The target is an AAA domain-containing protein from Actinomycetes, possibly a single domain of the full protein.

Target sequence: MIIWLNGPFGAGKTTLSEKLAALLPGNLVVDPEEVGFALRRLVPPPPTGDFQDLPIWRSLTLVTLREIRRLYDATLIVPMTLVVPAYLTEIIGGLVDGGEDVRHVWLDVDEQVLRSRIIAQVIDPTDPVHDAEVRRWRLDQVDRCRAARPHLPAGTRFLDSGTTDPDTLAAEIAGWVTAGRHQ

The starting design is a 68-residue minibinder with three helices: RKLTVEDFRSAADYLKENVSDFDDFSSAELEHLFIYRVKSRFGDPDEESREELEEVFDEFREFVRRNR

Computed backbone of the complex, before any changes:
Amino acid sequence: MIIWLNGPFGAGKTTLSEKLAALLPGNLVVDPEEVGFALRRLVPPPPTGDFQDLPIWRSLTLVTLREIRRLYDATLIVPMTLVVPAYLTEIIGGLVDGGEDVRHVWLDVDEQVLRSRIIAQVIDPTDPVHDAEVRRWRLDQVDRCRAARPHLPAGTRFLDSGTTDPDTLAAEIAGWVTAGRHQ
Amino acid sequence: RKLTVEDFRSAADYLKENVSDFDDFSSAELEHLFIYRVKSRFGDPDEESREELEEVFDEFREFVRRNR
């Protein structure tokens, strides 16, 4: 089984993955960003700054998850924002086509809450031009997450991470995946 | 001037003190902020310092993960 924790940045995917791992025996938390950091040493950087735009990253992420499943008898917990429809098809679709049981979770956060946090952020008050560029980039990612929601895999479980604490979310997911349902 | 591990750690320490809610940032965003701080304060890192830069960034990313 592969449990994919998806959602916008700020949804608490990493915290949730750790709490869920504590509830599930025989699991591995696999962060696909580690593939990106390994590739940083081997290939030119993506022009966009996003490892997901590299075909090699998508291909190696798929292979890495499949090989870990094949070689280790473990449930994988994968905390990753993956919102481009073509990349969802390539990676999650590729895992399902390979015979994996993929349990896809979307962590909802109120969009205005996310926007308000980003707008209020000050990283360096002496460099307001760069701070504004960072805010613009992050607001664009909020828009991408909103646009992705209609294209998420069928059977996606939606959870409200903006109003529900991580321990309650972890227990909900653990109950869902241990019920022995085939979806 | 050749950049040092101390220069890279100074950039990371600045972000630890001045960026709240790190859960709101991707690792790519954190790397951008770190590299930008290094360049704006100390200068462009050369290829010889790349491994040290990446090591300090990996430590910083782990700090962010632990402070959730």
């Amino acid at each position: 089984m592969i449990i994919w924790l998806n959602g916008p940045f700020g949804a608490g995917k990493t915290t949730l993955s750790e709490k869920l791992a504590a509830l599930l025996p025989g699991n591995l938390v696999v962060d696909p960003e580690e593939v990106g950091f390994a590739l940083r040493r081997l290939v030119p950087p993506p022009p966009t700054g996003d490892f997901q735009d590299l075909p090699i990253w998508r291909s190696l992420t798929l292979v890495t998850l499949r090989e870990i499943r094949r070689l280790y008898d473990a449930t994988l917990i994968v905390p990753m924002t993956l919102v481009v429809p073509a990349y969802l098809t390539e990676i999650i679709g590729g895992l399902v086509d390979g015979g994996e049981d993929v349990r896809h979770v979307w962590l909802d956060v109120d969009e205005q809450v996310l926007r308000s946090r980003i707008i209020a952020q000050v990283i360096d008050p002496t460099d307001p031009v760069h701070d504004a560029e960072v805010r613009r980039w992050r607001l664009d990612q909020v828009d991408r997450c909103r646009a992705a929601r209609p294209h998420l895999p069928a059977g996606t479980r939606f959870l409200d991470s903006g109003t529900t604490d991580p321990d309650t979310l972890a227990a909900e997911i653990a109950g869902w995946v241990t019920a022995g349902r085939h979806q | 001037r050749k950049l040092t591990v101390e220069d890279f750690r100074s950039a990371a320490d600045y972000l630890k003190e001045n960026v709240s809610d790190f859960d709101d940032f991707s690792s790519a965003e954190l790397e951008h902020l770190f590299i930008y701080r290094v360049k704006s304060r100390f200068g462009d890192p050369d290829e010889e310092s790349r491994e040290e830069l990446e090591e300090v960034f990996d430590e910083f990313r782990e700090f962010v993960r632990r402070n959730r």

The site on the target includes a loop around F9 and G10, a helical stretch bearing E33, F37 and R40, a loop from Q121 to D127, and a helix carrying H130, V134, W137 and R138. Every structure and every effect on binding described here is computed, not measured. Each design makes one replacement in the binder's parent sequence, meaning the best design up to that point.

## Design 1: D24→S

Compare D24→S with the parent sequence: which is predicted to bind more tightly?

Result: The D24→S design. In the loop before the binder's second helix, D24 hydrogen-bonds to target R138 through its backbone, whereas serine uses its side chain. Binder S20 also gains a hydrogen bond to target Q121. A small hydroxyl group seems to suit this spot, and the design becomes the parent sequence.

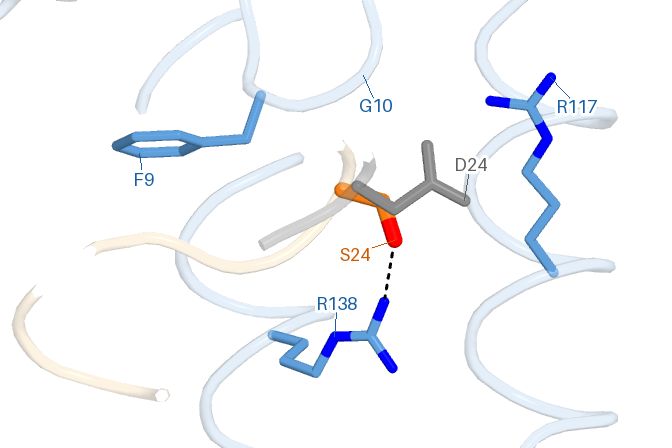
D24→S near target F9, G10, R117 and R138, with the old side chain gray, the new one orange and target residues blue. Only one of the repeated predictions is pictured each time, with dashes for its possible hydrogen bonds; some don't hold up in repeat predictions, and the text doesn't count them.

## Design 2: F25→R

Is the F25→R design predicted to bind more strongly?

Result: No, it appears to bind far more weakly. Loop residue F25 rests against target Q121, I123 and R138, while the arginine design has no reliable placement on the target. Trading a nonpolar ring for a positive charge beside R138 probably sacrifices packing and adds repulsion. F25 stays.

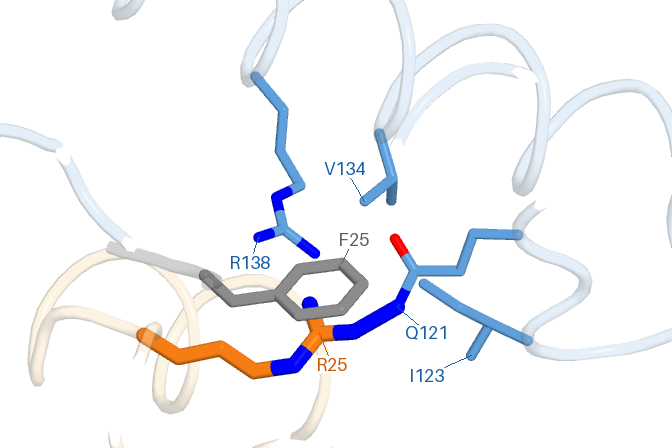
F25→R with target Q121, I123, V134 and R138.

## Design 3: L15→W

Is the L15→W design expected to bind less or more avidly than the parent sequence?

Result: Much less avidly. L15, in the first helix, only grazes target I123, yet tryptophan leaves the binding arrangement uncertain. So slight a contact does not explain the loss; the large ring may disturb the binder's own packing. Leucine is retained.

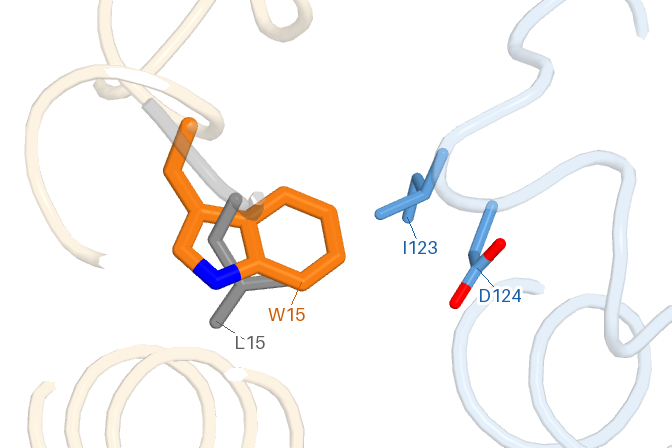
L15→W beside target I123 and D124.

## Design 4: S24→H

Could S24→H cost the binder some of its predicted grip?

Result: Yes, the modelled grip loosens greatly. S24 hydrogen-bonds to target R138, but with histidine no dependable complex emerges. Both aspartate and serine are accommodated at this loop position, so the larger ring may simply lack room. Serine remains.

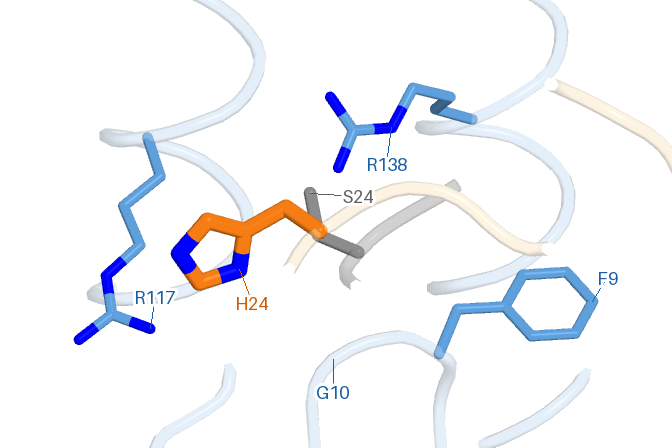
S24→H among target F9, G10, R117 and R138.

## Design 5: D23→G

Suppose the budget covers only designs predicted to improve binding. Does D23→G qualify?

Result: It doesn't; predicted binding is about flat. Binder loop residue 23 makes a backbone-to-backbone hydrogen bond with target G10 both before and after the replacement. That bond needs no side chain, which probably explains the tolerance. The parent sequence keeps D23.

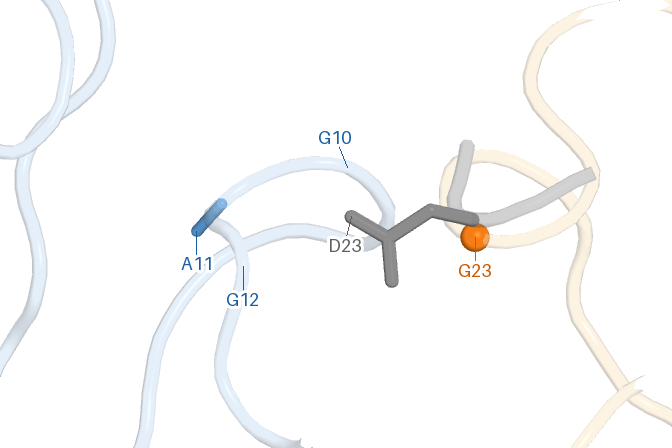
D23→G next to target G10, A11 and G12.

## Design 6: S26→F

How does S26→F change predicted affinity?

Result: It probably lowers it sharply. S26, just ahead of the second helix, lies against target F9. Pairing two aromatic rings might seem attractive, but the phenylalanine design cannot be placed with confidence. The space likely fits only a small residue, and S26 is kept.

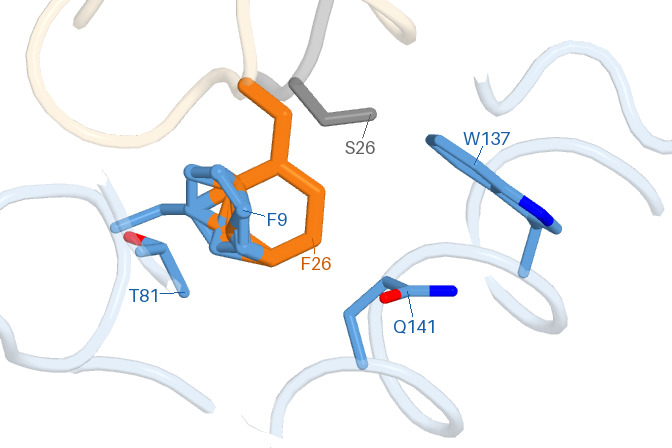
S26→F with target F9, T81, W137 and Q141.

## Design 7: E54→N

Which is modelled to bind more tightly, E54→N or the parent sequence?

Result: The E54→N design. In the third helix, E54 makes only marginal contact with target R40 despite their opposite charges. Asparagine both packs against R40 and hydrogen-bonds to it, suggesting that the shorter amide is better positioned. This design, carrying S24 and N54, becomes the parent sequence.

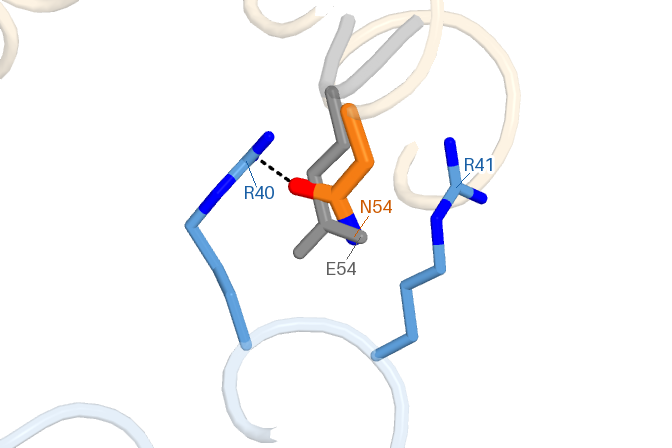
E54→N near target R40 and R41.

## Design 8: F57→I

Does F57→I strengthen predicted binding?

Result: No, binding appears weaker. From the third helix, F57 touches both target F37 and R40, but isoleucine touches only R40. Binder D23 picks up a contact with target G10, which apparently does not make up for the lost aromatic pairing. F57 stays.

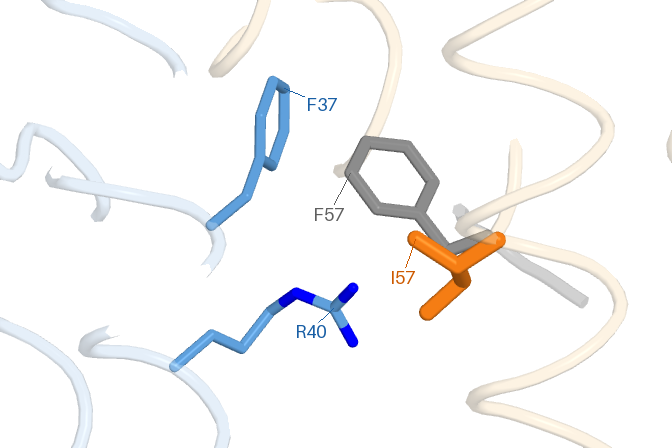
F57→I facing target F37 and R40.

## Design 9: F57→W

Should we expect the F57→W design to bind less or more avidly?

Result: Far less avidly, by prediction. Tryptophan also keeps target R40 and loses F37. Binder S24 gains a backbone hydrogen bond to target R138, but three other contacts disappear: binder Y14 packing against target I123, and the hydrogen bonds from binder N18 to target Q121 and binder H32 to target H130.

The larger ring may shift the whole binder. With isoleucine also faring worse, phenylalanine's particular shape seems to matter, and it is retained.

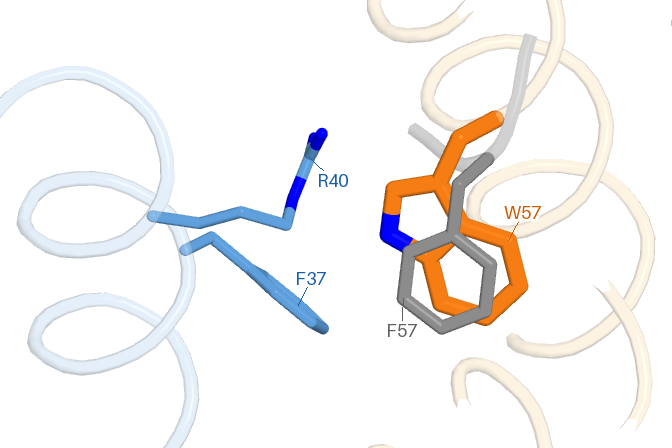
F57→W facing target F37 and R40.

## Design 10: R65→E

Might R65→E weaken the binder's computed hold on the target?

Result: Yes, the computed hold weakens. R65, late in the third helix, forms a salt bridge with target E34. Glutamate instead puts a negative charge near target D31 and E34, so attraction likely turns to repulsion. Binder N54 also loses its hydrogen bond to target R40, while binder S24 gains a backbone bond to target R138. R65 remains.

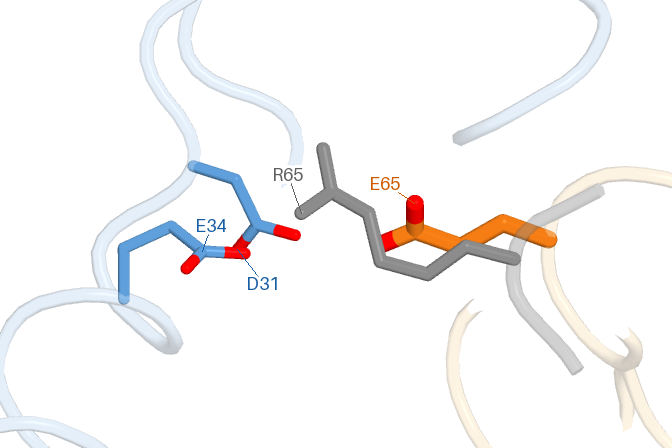
R65→E near target D31 and E34.

## Design 11: E29→Q

If only predicted improvements earn a place in the budget, does E29→Q qualify?

Result: It qualifies; predicted binding rises greatly. In the second helix, both glutamate and glutamine pack against target W137 and R138. The starting design has a salt bridge from E29 to R138, but the current parent sequence does not. Elsewhere, binder D23 gains packing against target G10, and binder N54 loses its hydrogen bond to target R40.

These contacts do not account for so large a gain. Possibly a neutral amide of the same shape is easier to bury beside W137 than a charge. Q29 joins S24 and N54 in the new parent sequence.

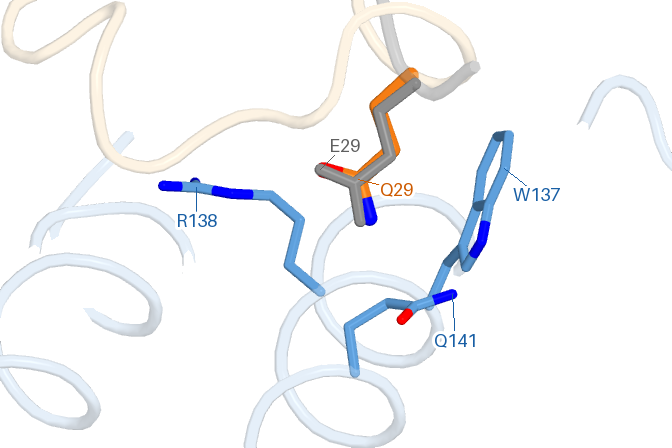
E29→Q with target W137, R138 and Q141.

## Design 12: Q29→I

What does Q29→I do to expected affinity?

Result: It probably reduces it severely. Q29 lies against target W137 and R138, whereas the isoleucine design finds no convincing position on the target. Removing the charge is thus not enough: the spot seems to prefer a longer, flexible side chain with a polar tip over a branched hydrophobic one. Q29 stays.

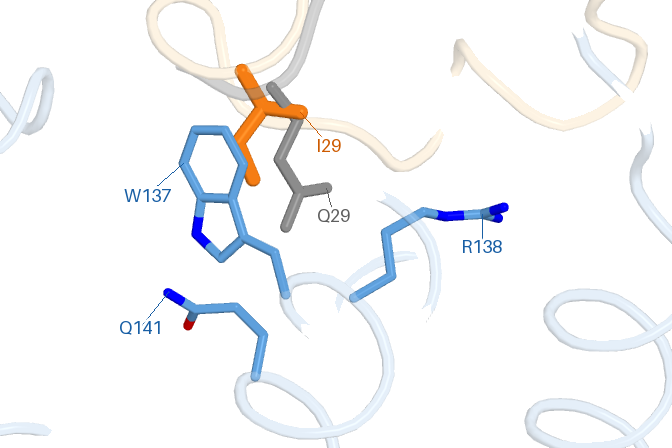
Q29→I laid onto the parent's pose, with target W137, R138 and Q141.

## Design 13: Y36→L

Between Y36→L and the parent sequence, which has the tighter predicted binding?

Result: The parent sequence, by a wide margin. Y36, in the second helix, hydrogen-bonds to target D127 and packs against D127 and H130. With leucine, the modelled complex is unreliable. Leucine lacks both the hydroxyl and the flat ring, and either loss could be responsible. Tyrosine is kept.

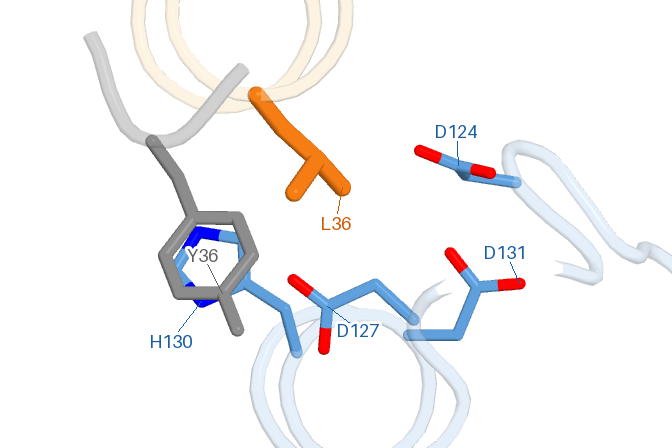
Y36→L with target D124, D127, H130 and D131.

## Design 14: L33→W

Is stronger binding predicted for L33→W?

Result: No, it appears much weaker. L33 extends from the second helix onto target I123 and V134, a good match of aliphatic side chains. Tryptophan yields no trustworthy binding arrangement, probably because it overfills this hydrophobic patch. L33 remains.

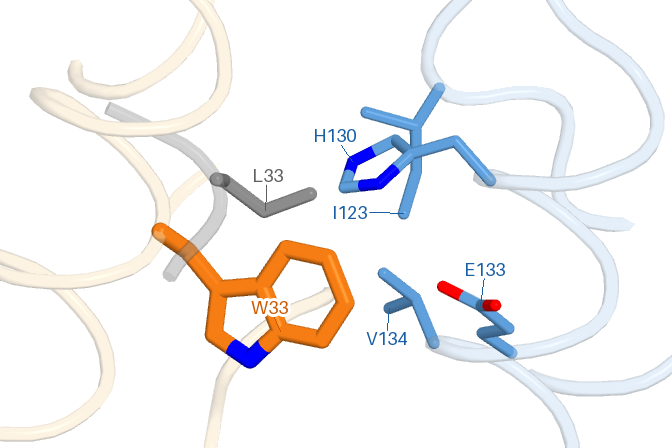
L33→W with target I123, H130, E133 and V134.

## Design 15: D23→Y

Would the D23→Y design be predicted to bind less or more avidly than the parent sequence?

Result: Less avidly. By now, binder D23 packs against target G10, keeps its backbone bond to it, and hydrogen-bonds to the backbone of target G12. Tyrosine loses these bonds and merely brushes target F9 and G10. Binder V19 gains packing against target I123 and binder N54 regains its bond to target R40, apparently without compensating.

Since glycine is tolerated here in an earlier parent sequence, bulk that displaces the backbone is the likely problem. D23 stays.

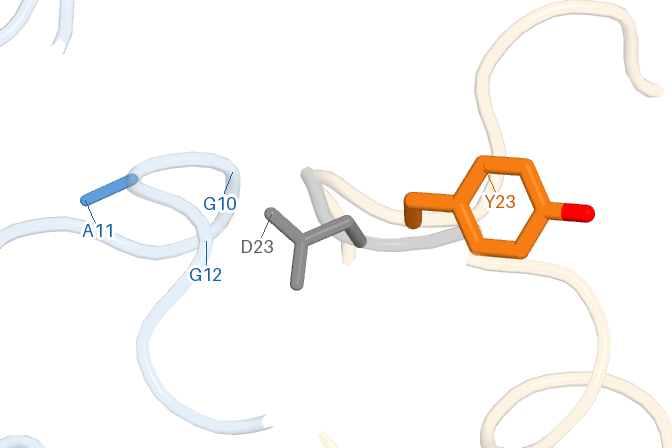
D23→Y next to target G10, A11 and G12.

## The final design

The best design is Design 11, carrying D24→S/E54→N/E29→Q. It is predicted to bind far better than the starting design, with a confidently modelled interface.

Final sequence: RKLTVEDFRSAADYLKENVSDFDSFSSAQLEHLFIYRVKSRFGDPDEESREELNEVFDEFREFVRRNR

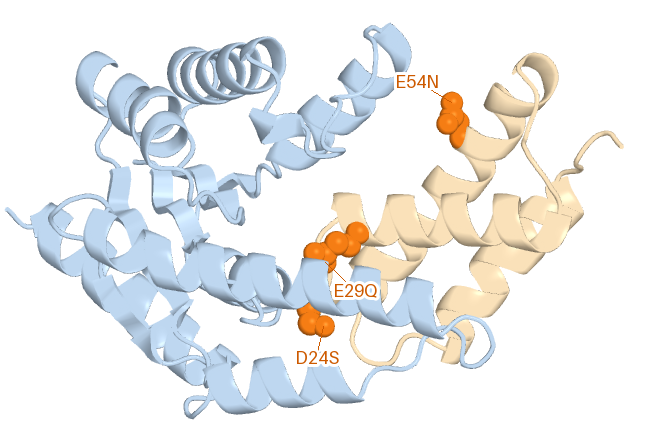
The whole final complex, with the target pale blue, the binder pale orange and side chains that differ from the start as orange spheres.

## What this target wants

The predictions favor a closely fitted core against target I123, H130, V134, W137 and R138. On the binder, that means phenylalanine at 25, neutral polar glutamine at 29, leucine at 33, and tyrosine at 36 to reach target D127. Binder Y14, H32 and R37 add bonds to target I123, H130 and D124 respectively, though no replacement tests them.

In the binder's loop, small residues are favored: aspartate or glycine at 23 to bond with the backbone of target G10, serine at 24 for target R138, and serine at 26 against target F9.

Along the third helix, the predictions favor phenylalanine at 57 and arginine over glutamate at 65. Asparagine at 54 helps when introduced, although its bond to target R40 is absent from the final complex, where binder E31 and D58 form salt bridges with that arginine.

The predictions argue against bulky rings at binder positions 15, 23, 24, 26 and 33, arginine at 25, isoleucine at 29, leucine at 36, isoleucine or tryptophan at 57, and a negative charge facing target D31 and E34.